Designing a minibinder against Helicobacter FliJ

A lone phenylalanine marked the middle of the site on the target, the flagellar protein FliJ from an unclassified Helicobacter. It lay in a small hydrophobic patch on a helical surface rich in acidic side chains.

Target sequence: MNTKFDSLLKIKKQELDKCEADMIYNNHLIALKNKEIDILLQDLNQINVPKNGDYWDFKNTQEVKKAFVEEIDKQRNEISRLKDIGKQLQKSHRIAFIEYEKIKYLQDIETKKMISKIKKNESKNLDEVGIMLFKSNKENV

Starting binder, 71 residues: MSRREERRIMYKALRRLMRSIERTIAELIRRLAEAIESGDEDDPEEIEELIEKIAELEEKIDVIDEILAAL

In silico complex, binder last:
Amino acid sequence: MNTKFDSLLKIKKQELDKCEADMIYNNHLIALKNKEIDILLQDLNQINVPKNGDYWDFKNTQEVKKAFVEEIDKQRNEISRLKDIGKQLQKSHRIAFIEYEKIKYLQDIETKKMISKIKKNESKNLDEVGIMLFKSNKENV
Amino acid sequence: MSRREERRIMYKALRRLMRSIERTIAELIRRLAEAIESGDEDDPEEIEELIEKIAELEEKIDVIDEILAAL
């Protein structure tokens, strides 16, 4: 059943769906970065100075460990940025959800009015037929 | 742990580190492009900071490449 709100509901539904898709994608990115950090941490923990290494082996090992720590820190900072974006998306989603629900409520009210009018007209028509049949039967007697 | 196994562990770890750094560079380049195109020029310091971070990461890739070549 179509109402005057159909086009607006479609637009607001699209806005709500975009917010939800953005939230899902953002959470996916955070999960991928957490997995990457776990792998980098495992790699870092396995790196040791070779027992038979010289001064240059020691220095290279320390530079490698430093590079791992720096990359892990950068990934953690990016996760923090993505979490802030997630909070903003949650706010936008709540607003879009409330706007969609308001218009959906107005459509439901309009639909109920249309159905009530149809039912009222049907009851009225049946009452008129019943009166005519009653009057016809009474006169033929 | 054998020297062969230690070298293999180091090689795999460095390859993973390089891939992580390359992805970070790609992300920073994307953010830099967005900052330039959007016209949100309230943060010229952000653009300079992104350029510096990209250059630092490219330098780290060069160092890691040298270490990999020596393995």

All structures here were modelled, and every effect on binding is a prediction drawn from them.

The binder's first helix lay across that residue, target Phe68, and the nearby Ile47 and Val64, with the second helix touching more lightly. Each round edited the best binder so far, called the parent sequence.

Round 1. The edits were p.Met10Gln, p.Thr24Arg and p.Ile67Met. Met10 had rested against target Ile47 and Val64, Thr24 had hydrogen-bonded to target Glu71 and Gln75, and Ile67 had touched target Val64. With these swapped in, the binder ended up stronger in the prediction, and all three were kept. Gln10 still met target Ile47 and added a hydrogen bond to Thr61. Arg24 formed a salt bridge with target Glu71, while Met67 spanned target Glu63 and Val64. Better polar pairing plausibly helped, though no single edit could be credited.

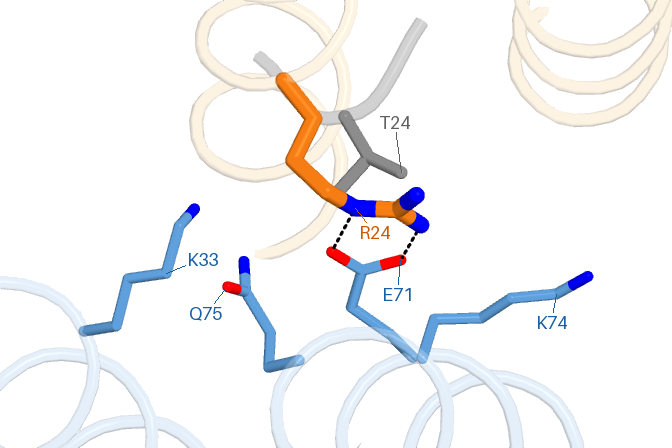
Close-up of p.Thr24Arg with target Lys33, Glu71, Lys74 and Gln75, showing the old side chain in gray, the new in orange and target residues in blue. Only one of the repeated predictions is pictured each time, with dashes for its possible hydrogen bonds; the discussion ignores those that don't recur across predictions.

Round 2. This round combined p.Arg3Gln, p.Glu6Asp, p.Ile9Glu and p.Arg23Thr. Arg3 and Arg23 had paired with target Asp57 and Glu36, Glu6 had hydrogen-bonded to the backbone of target Asn48, and Ile9 had touched target Gln46. What the variant did to predicted binding was reduce it sharply. The binder shifted, and of the new residues only Glu9 kept a contact. Losing two salt bridges probably mattered, and aspartate may have been too short for the target's loop.

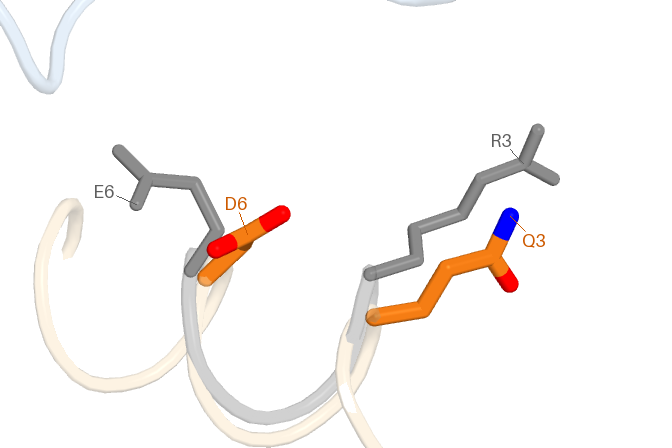
Close-up of p.Arg3Gln and p.Glu6Asp, with the parent laid onto the variant's pose.

Round 3. The first helix received p.Arg3Glu, p.Ala13Pro, p.Leu14Pro and p.Leu17Ile. Arg3 had paired with target Asp57, and the other three had covered the hydrophobic patch, including target Ile47, Val64 and Phe68. Swapped into the parent sequence, these edits severely impaired modelled binding. No reliable placement emerged. Proline cannot donate a backbone hydrogen bond, so two in a row likely broke the helix at the centre of the interface.

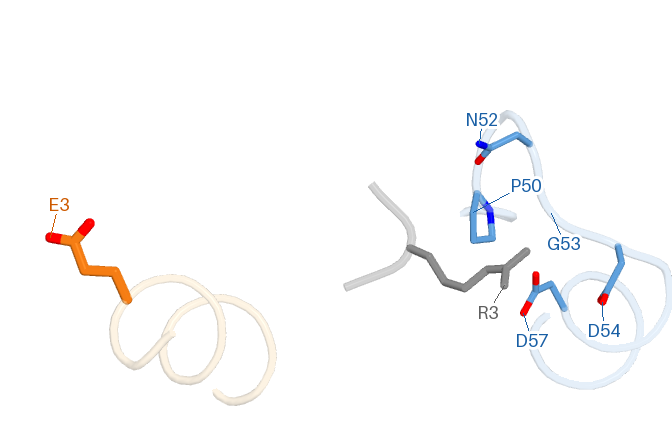
Close-up of p.Arg3Glu on the parent's pose, with target Pro50, Asn52, Asp54 and Asp57.

Round 4. The edits were p.Arg3Glu, p.Glu6Arg, p.Glu27Met and p.Arg31Glu. Arg3, Glu27 and Arg31 had formed salt bridges with target Asp57, Lys33 and Glu78, and Glu6 had held target Asn48. The prediction flagged a large affinity loss. The binder moved, leaving all four new residues without lasting contacts. The charge reversals probably undid the anchoring at both ends of the helix.

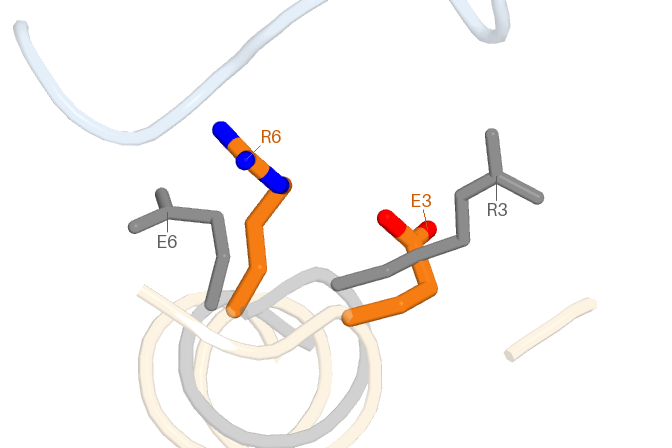
Close-up of p.Glu6Arg and p.Arg3Glu, with the parent laid onto the variant's pose.

Round 5. This variant carried p.Gln10Met, p.Leu17Phe, p.Arg31Glu and p.Lys60Ala. Gln10 had bonded to target Thr61, Leu17 had nestled against target Ala67, Phe68 and Glu71, and Arg31 and Lys60 had paired with target Glu78 and Glu70. Its predicted binding fell far below the parent's. The model could not settle on a bound position. The starting binder had docked with Met10, so crowding by Phe17 or the lost salt bridges seemed likelier causes.

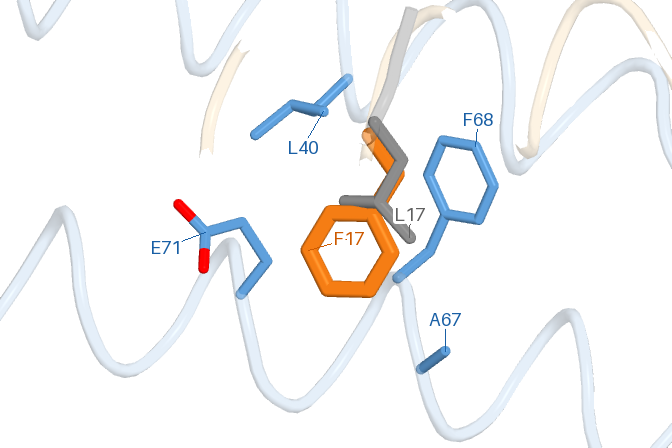
Close-up of p.Leu17Phe on the parent's pose, with target Leu40, Ala67, Phe68 and Glu71.

Round 6. The edits were p.Gln10Glu, p.Ile21Leu and p.Lys60Ala. Gln10 had met target Ile47 and Thr61, Ile21 had leaned on target Glu71, and Lys60 had paired with target Glu70. Swapping them in gave a much weaker predicted binder, with no dependable docking. Glu10 would have put a charge beside hydrophobic residues, and Ala60 could not replace lysine's salt bridge.

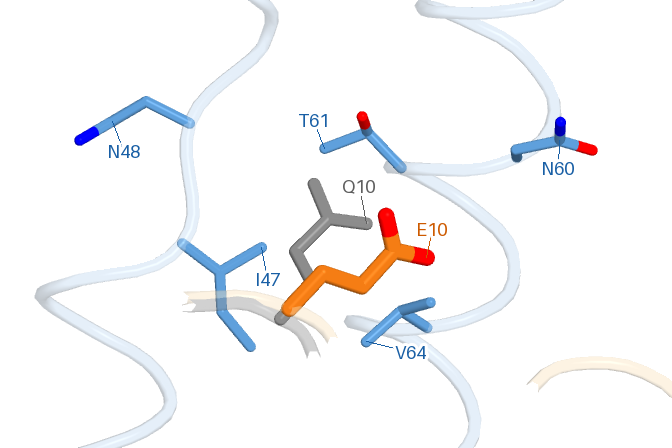
Close-up of p.Gln10Glu on the parent's pose, with target Ile47, Asn48, Asn60, Thr61 and Val64.

Round 7. The single edit was p.Ala70Arg, near the end of the second helix, where alanine had made no lasting contact. Its effect on predicted binding was to improve it, and it was carried forward. Arg70 hydrogen-bonded to target Asn60 and formed a salt bridge with Glu63. The long, positive side chain apparently reached partners that alanine could not.

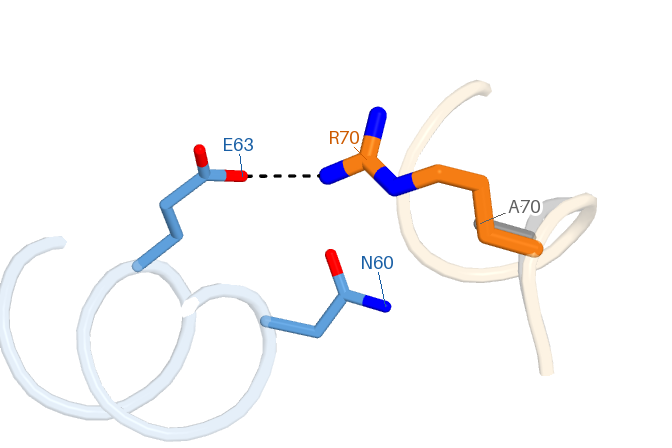
Close-up of p.Ala70Arg with target Asn60 and Glu63.

Round 8. This round combined p.Gln10Met, p.Arg16Tyr, p.Ser20Arg and p.Arg24Lys. Gln10 had hydrogen-bonded to target Asn48 and Thr61, and Ser20 to target Glu36 and Gln75. Arg16 and Arg24 had paired with target Asp43 and Glu71. Placed in the parent sequence, the edits greatly impaired computed binding. No convincing complex formed. Tyrosine gave up the charge pair at position 16, and arginine may have been too bulky for serine's place.

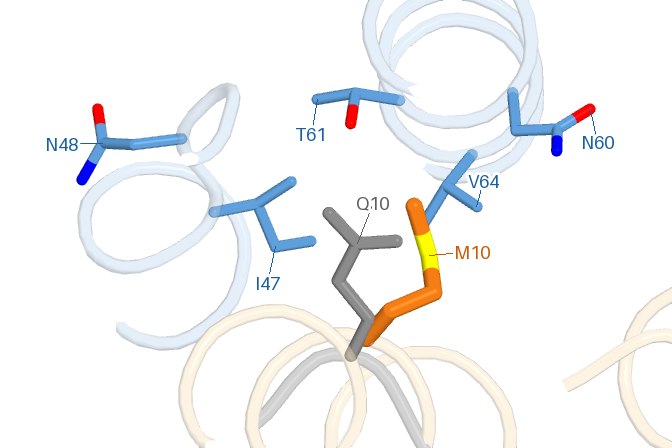
Close-up of p.Gln10Met on the parent's pose, with target Ile47, Asn48, Asn60, Thr61 and Val64.

Round 9. The edits were p.Arg16His, p.Leu17Phe, p.Leu57Lys and p.Lys60Glu. Arg16 and Lys60 had paired with target Asp43 and Glu70, Leu17 had sat against target Phe68, and Leu57 had grazed target Lys74. The model flagged a steep drop in affinity and left the binder's position uncertain. Histidine is mostly neutral, and Lys57 and Glu60 would each have faced a like charge, so poor charge matching probably contributed.

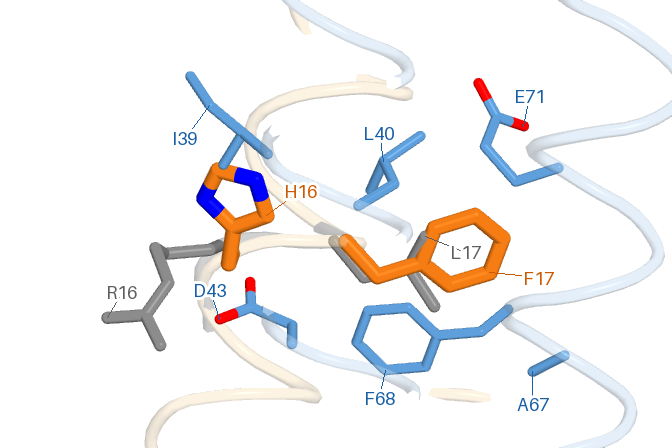
Close-up of p.Leu17Phe and p.Arg16His on the parent's pose, with target Leu40, Asp43, Phe68 and Glu71.

Round 10. This variant carried p.Met1Trp, p.Glu6Ala and p.Arg16Asp. Met1 had made a backbone hydrogen bond with target Lys51, Glu6 had met target Asn48 and Pro50, and Arg16 had paired with target Asp43. It underperformed the parent by a wide margin in predicted binding, with no trustworthy placement. Asp16 likely repelled target Asp43, and Ala6 lacked a side chain able to hydrogen-bond to the loop.

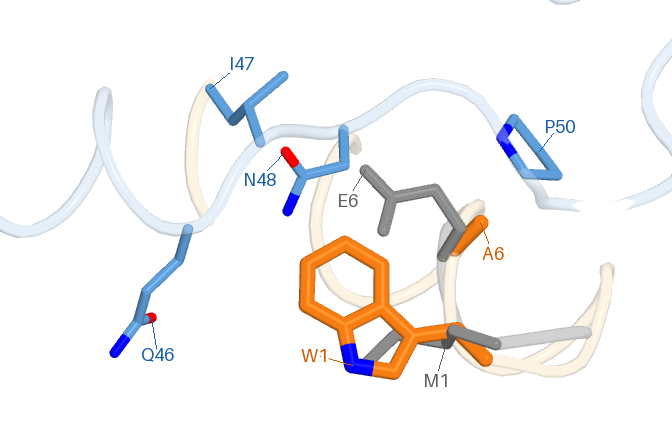
Close-up of p.Glu6Ala and p.Met1Trp on the parent's pose, with target Gln46, Ile47, Asn48 and Pro50.

Round 11. The single edit was p.Glu59Arg, at a second-helix position with no lasting target contact. With it swapped in, the binder ended up far weaker in the model. Arg59 found no partner either, yet the binder shifted, and its Arg3 lost hold of target Pro50 and Asp57. The contacts did not explain why.

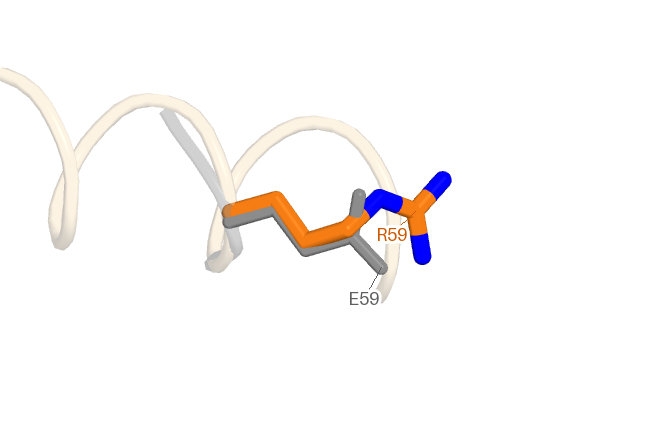
Close-up of p.Glu59Arg, with the parent laid onto the variant's pose.

Round 12. The edit was p.Val63Ala, in the second helix, where valine had no consistent contact with the target. It did essentially nothing to predicted binding, and the parent was retained. Ala63 also stayed clear of the target, suggesting that valine's extra bulk was dispensable.

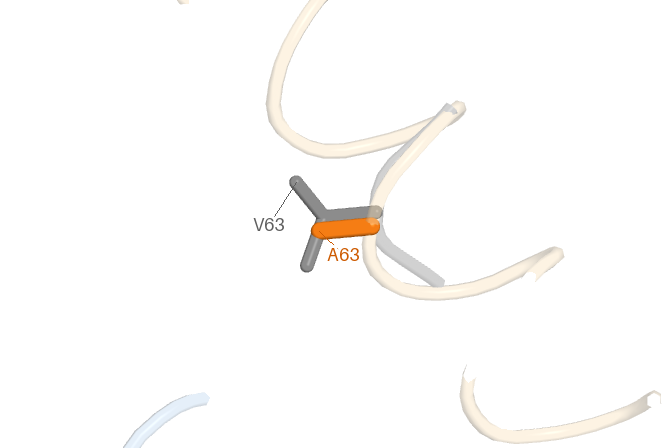
Close-up of p.Val63Ala.

Round 13. The edits were p.Arg7Tyr, p.Arg24Glu and p.Leu57Glu. Arg7 and Arg24 had paired with target Asp57 and Glu71, and Leu57 had brushed target Lys74. Introduced into the parent sequence, they strongly impaired predicted binding. In the shifted complex, Tyr7 had no steady partner and Glu24 only skimmed target Lys74. Glu57 gained a salt bridge with that lysine, apparently too little to offset the lost arginine pairs.

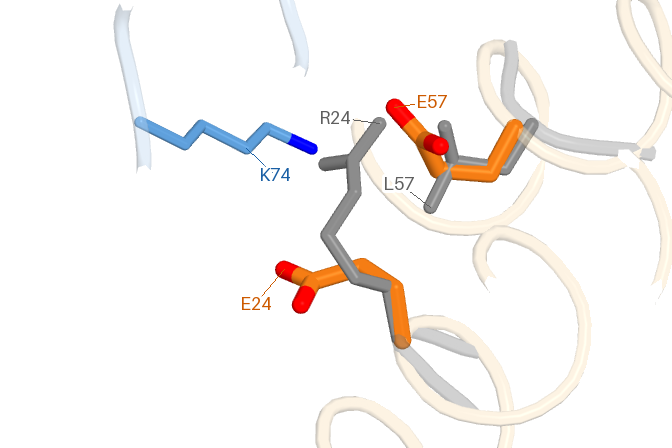
Close-up of p.Arg24Glu and p.Leu57Glu with target Lys74, the parent laid onto the variant's pose.

Round 14. The edit was p.Pro44Gly, near the start of the second helix, where proline had no steady target contact. The prediction flagged little or no change in affinity, and the parent stayed. Gly44 made no contact either, so any added flexibility was probably too remote to matter.

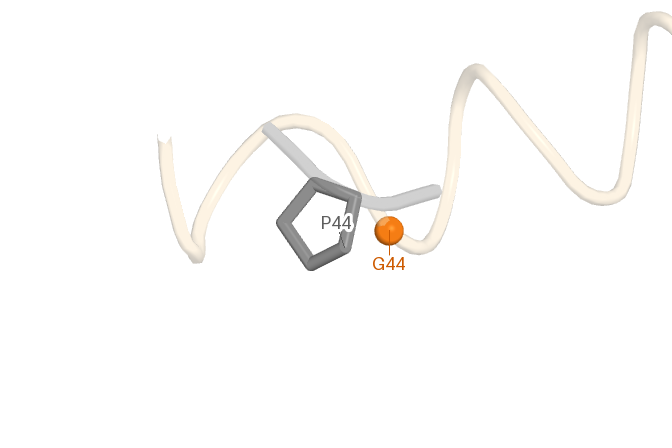
Close-up of p.Pro44Gly.

Round 15. This round combined p.Arg3Gln, p.Arg16Leu and p.Arg31His. Arg3 had paired with target Asp54 and Asp57, and Arg16 with target Asp43, while Arg31 had sat near the like-charged target Arg81. The variant's computed binding trailed the parent's by far, and no credible docking was found. Any relief of repulsion at position 31 was presumably outweighed by the lost salt bridges.

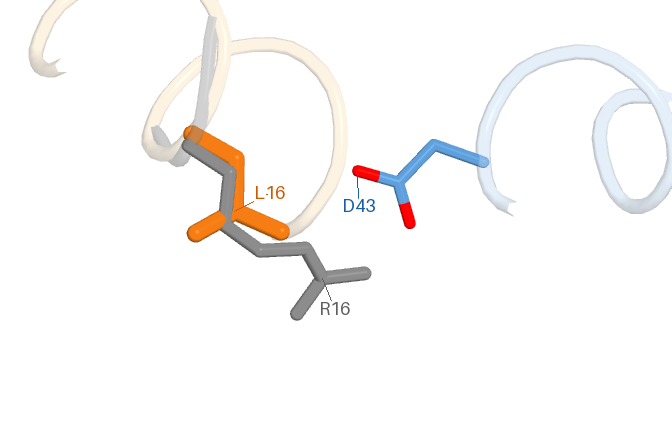
Close-up of p.Arg16Leu on the parent's pose, with target Asp43.

Round 16. The second helix received p.Leu57Ser, p.Glu59Arg, p.Val63Ala and p.Asp65Lys. Of the old residues, only Leu57 had touched the target, lightly, at Lys74. Swapping these in gave a stronger predicted binder, and all four were kept. None made a lasting contact, but binder Glu56 gained a salt bridge with target Lys74. The smaller Ser57 may have made room, and added positive charge may have suited the acidic surface. However, p.Glu59Arg alone had fared badly, so its effect seemed to depend on context, and no edit could be singled out.

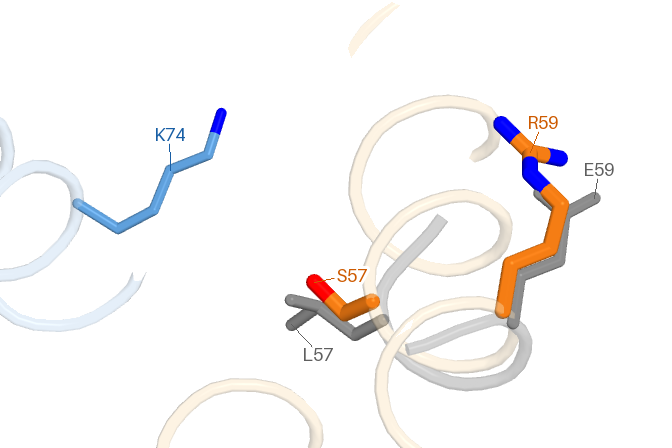
Close-up of p.Leu57Ser and p.Glu59Arg with target Lys74.

The round 16 design was the best overall, combining the edits of rounds 1, 7 and 16. It had a confidently modelled interface and was predicted to bind far better than the starting binder.

Final sequence: MSRREERRIQYKALRRLMRSIERRIAELIRRLAEAIESGDEDDPEEIEELIEKIAESERKIDAIKEMLARL

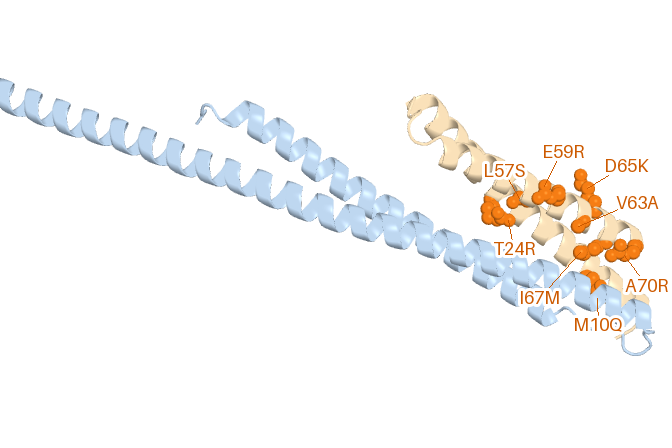
The final complex, with the target pale blue, the binder pale orange and side chains that differ from the start as orange spheres.

The predictions favored an unbroken first helix with small or aliphatic side chains over the target's hydrophobic patch: Ala13 and Leu17 at target Phe68, and Leu14 at Val64, helped by Met67 from the second helix. Beside the patch they favored a neutral, polar Gln10 for target Asn48 and Thr61, a long Glu6 for the target's loop, and a small Ser20 for target Glu36.

Around this core, they favored long, positive side chains facing the target's acids. Binder Arg3 and Arg7 met Asp57, Arg16 met Asp43, Arg23 met Glu36, Arg24 met Glu71, Arg31 met Glu78, Lys60 met Glu70, and Arg70 met Glu63. Only Arg70 had its benefit isolated; support for the others came from modelled contacts and combined edits. Target Lys74 offered a place for an acidic partner, binder Glu56.

The predictions argued against prolines in the middle of the first helix, extra bulk at binder positions 17 and 20, a negative charge at position 10, and removing or reversing the positive charges that faced the target's acidic rim.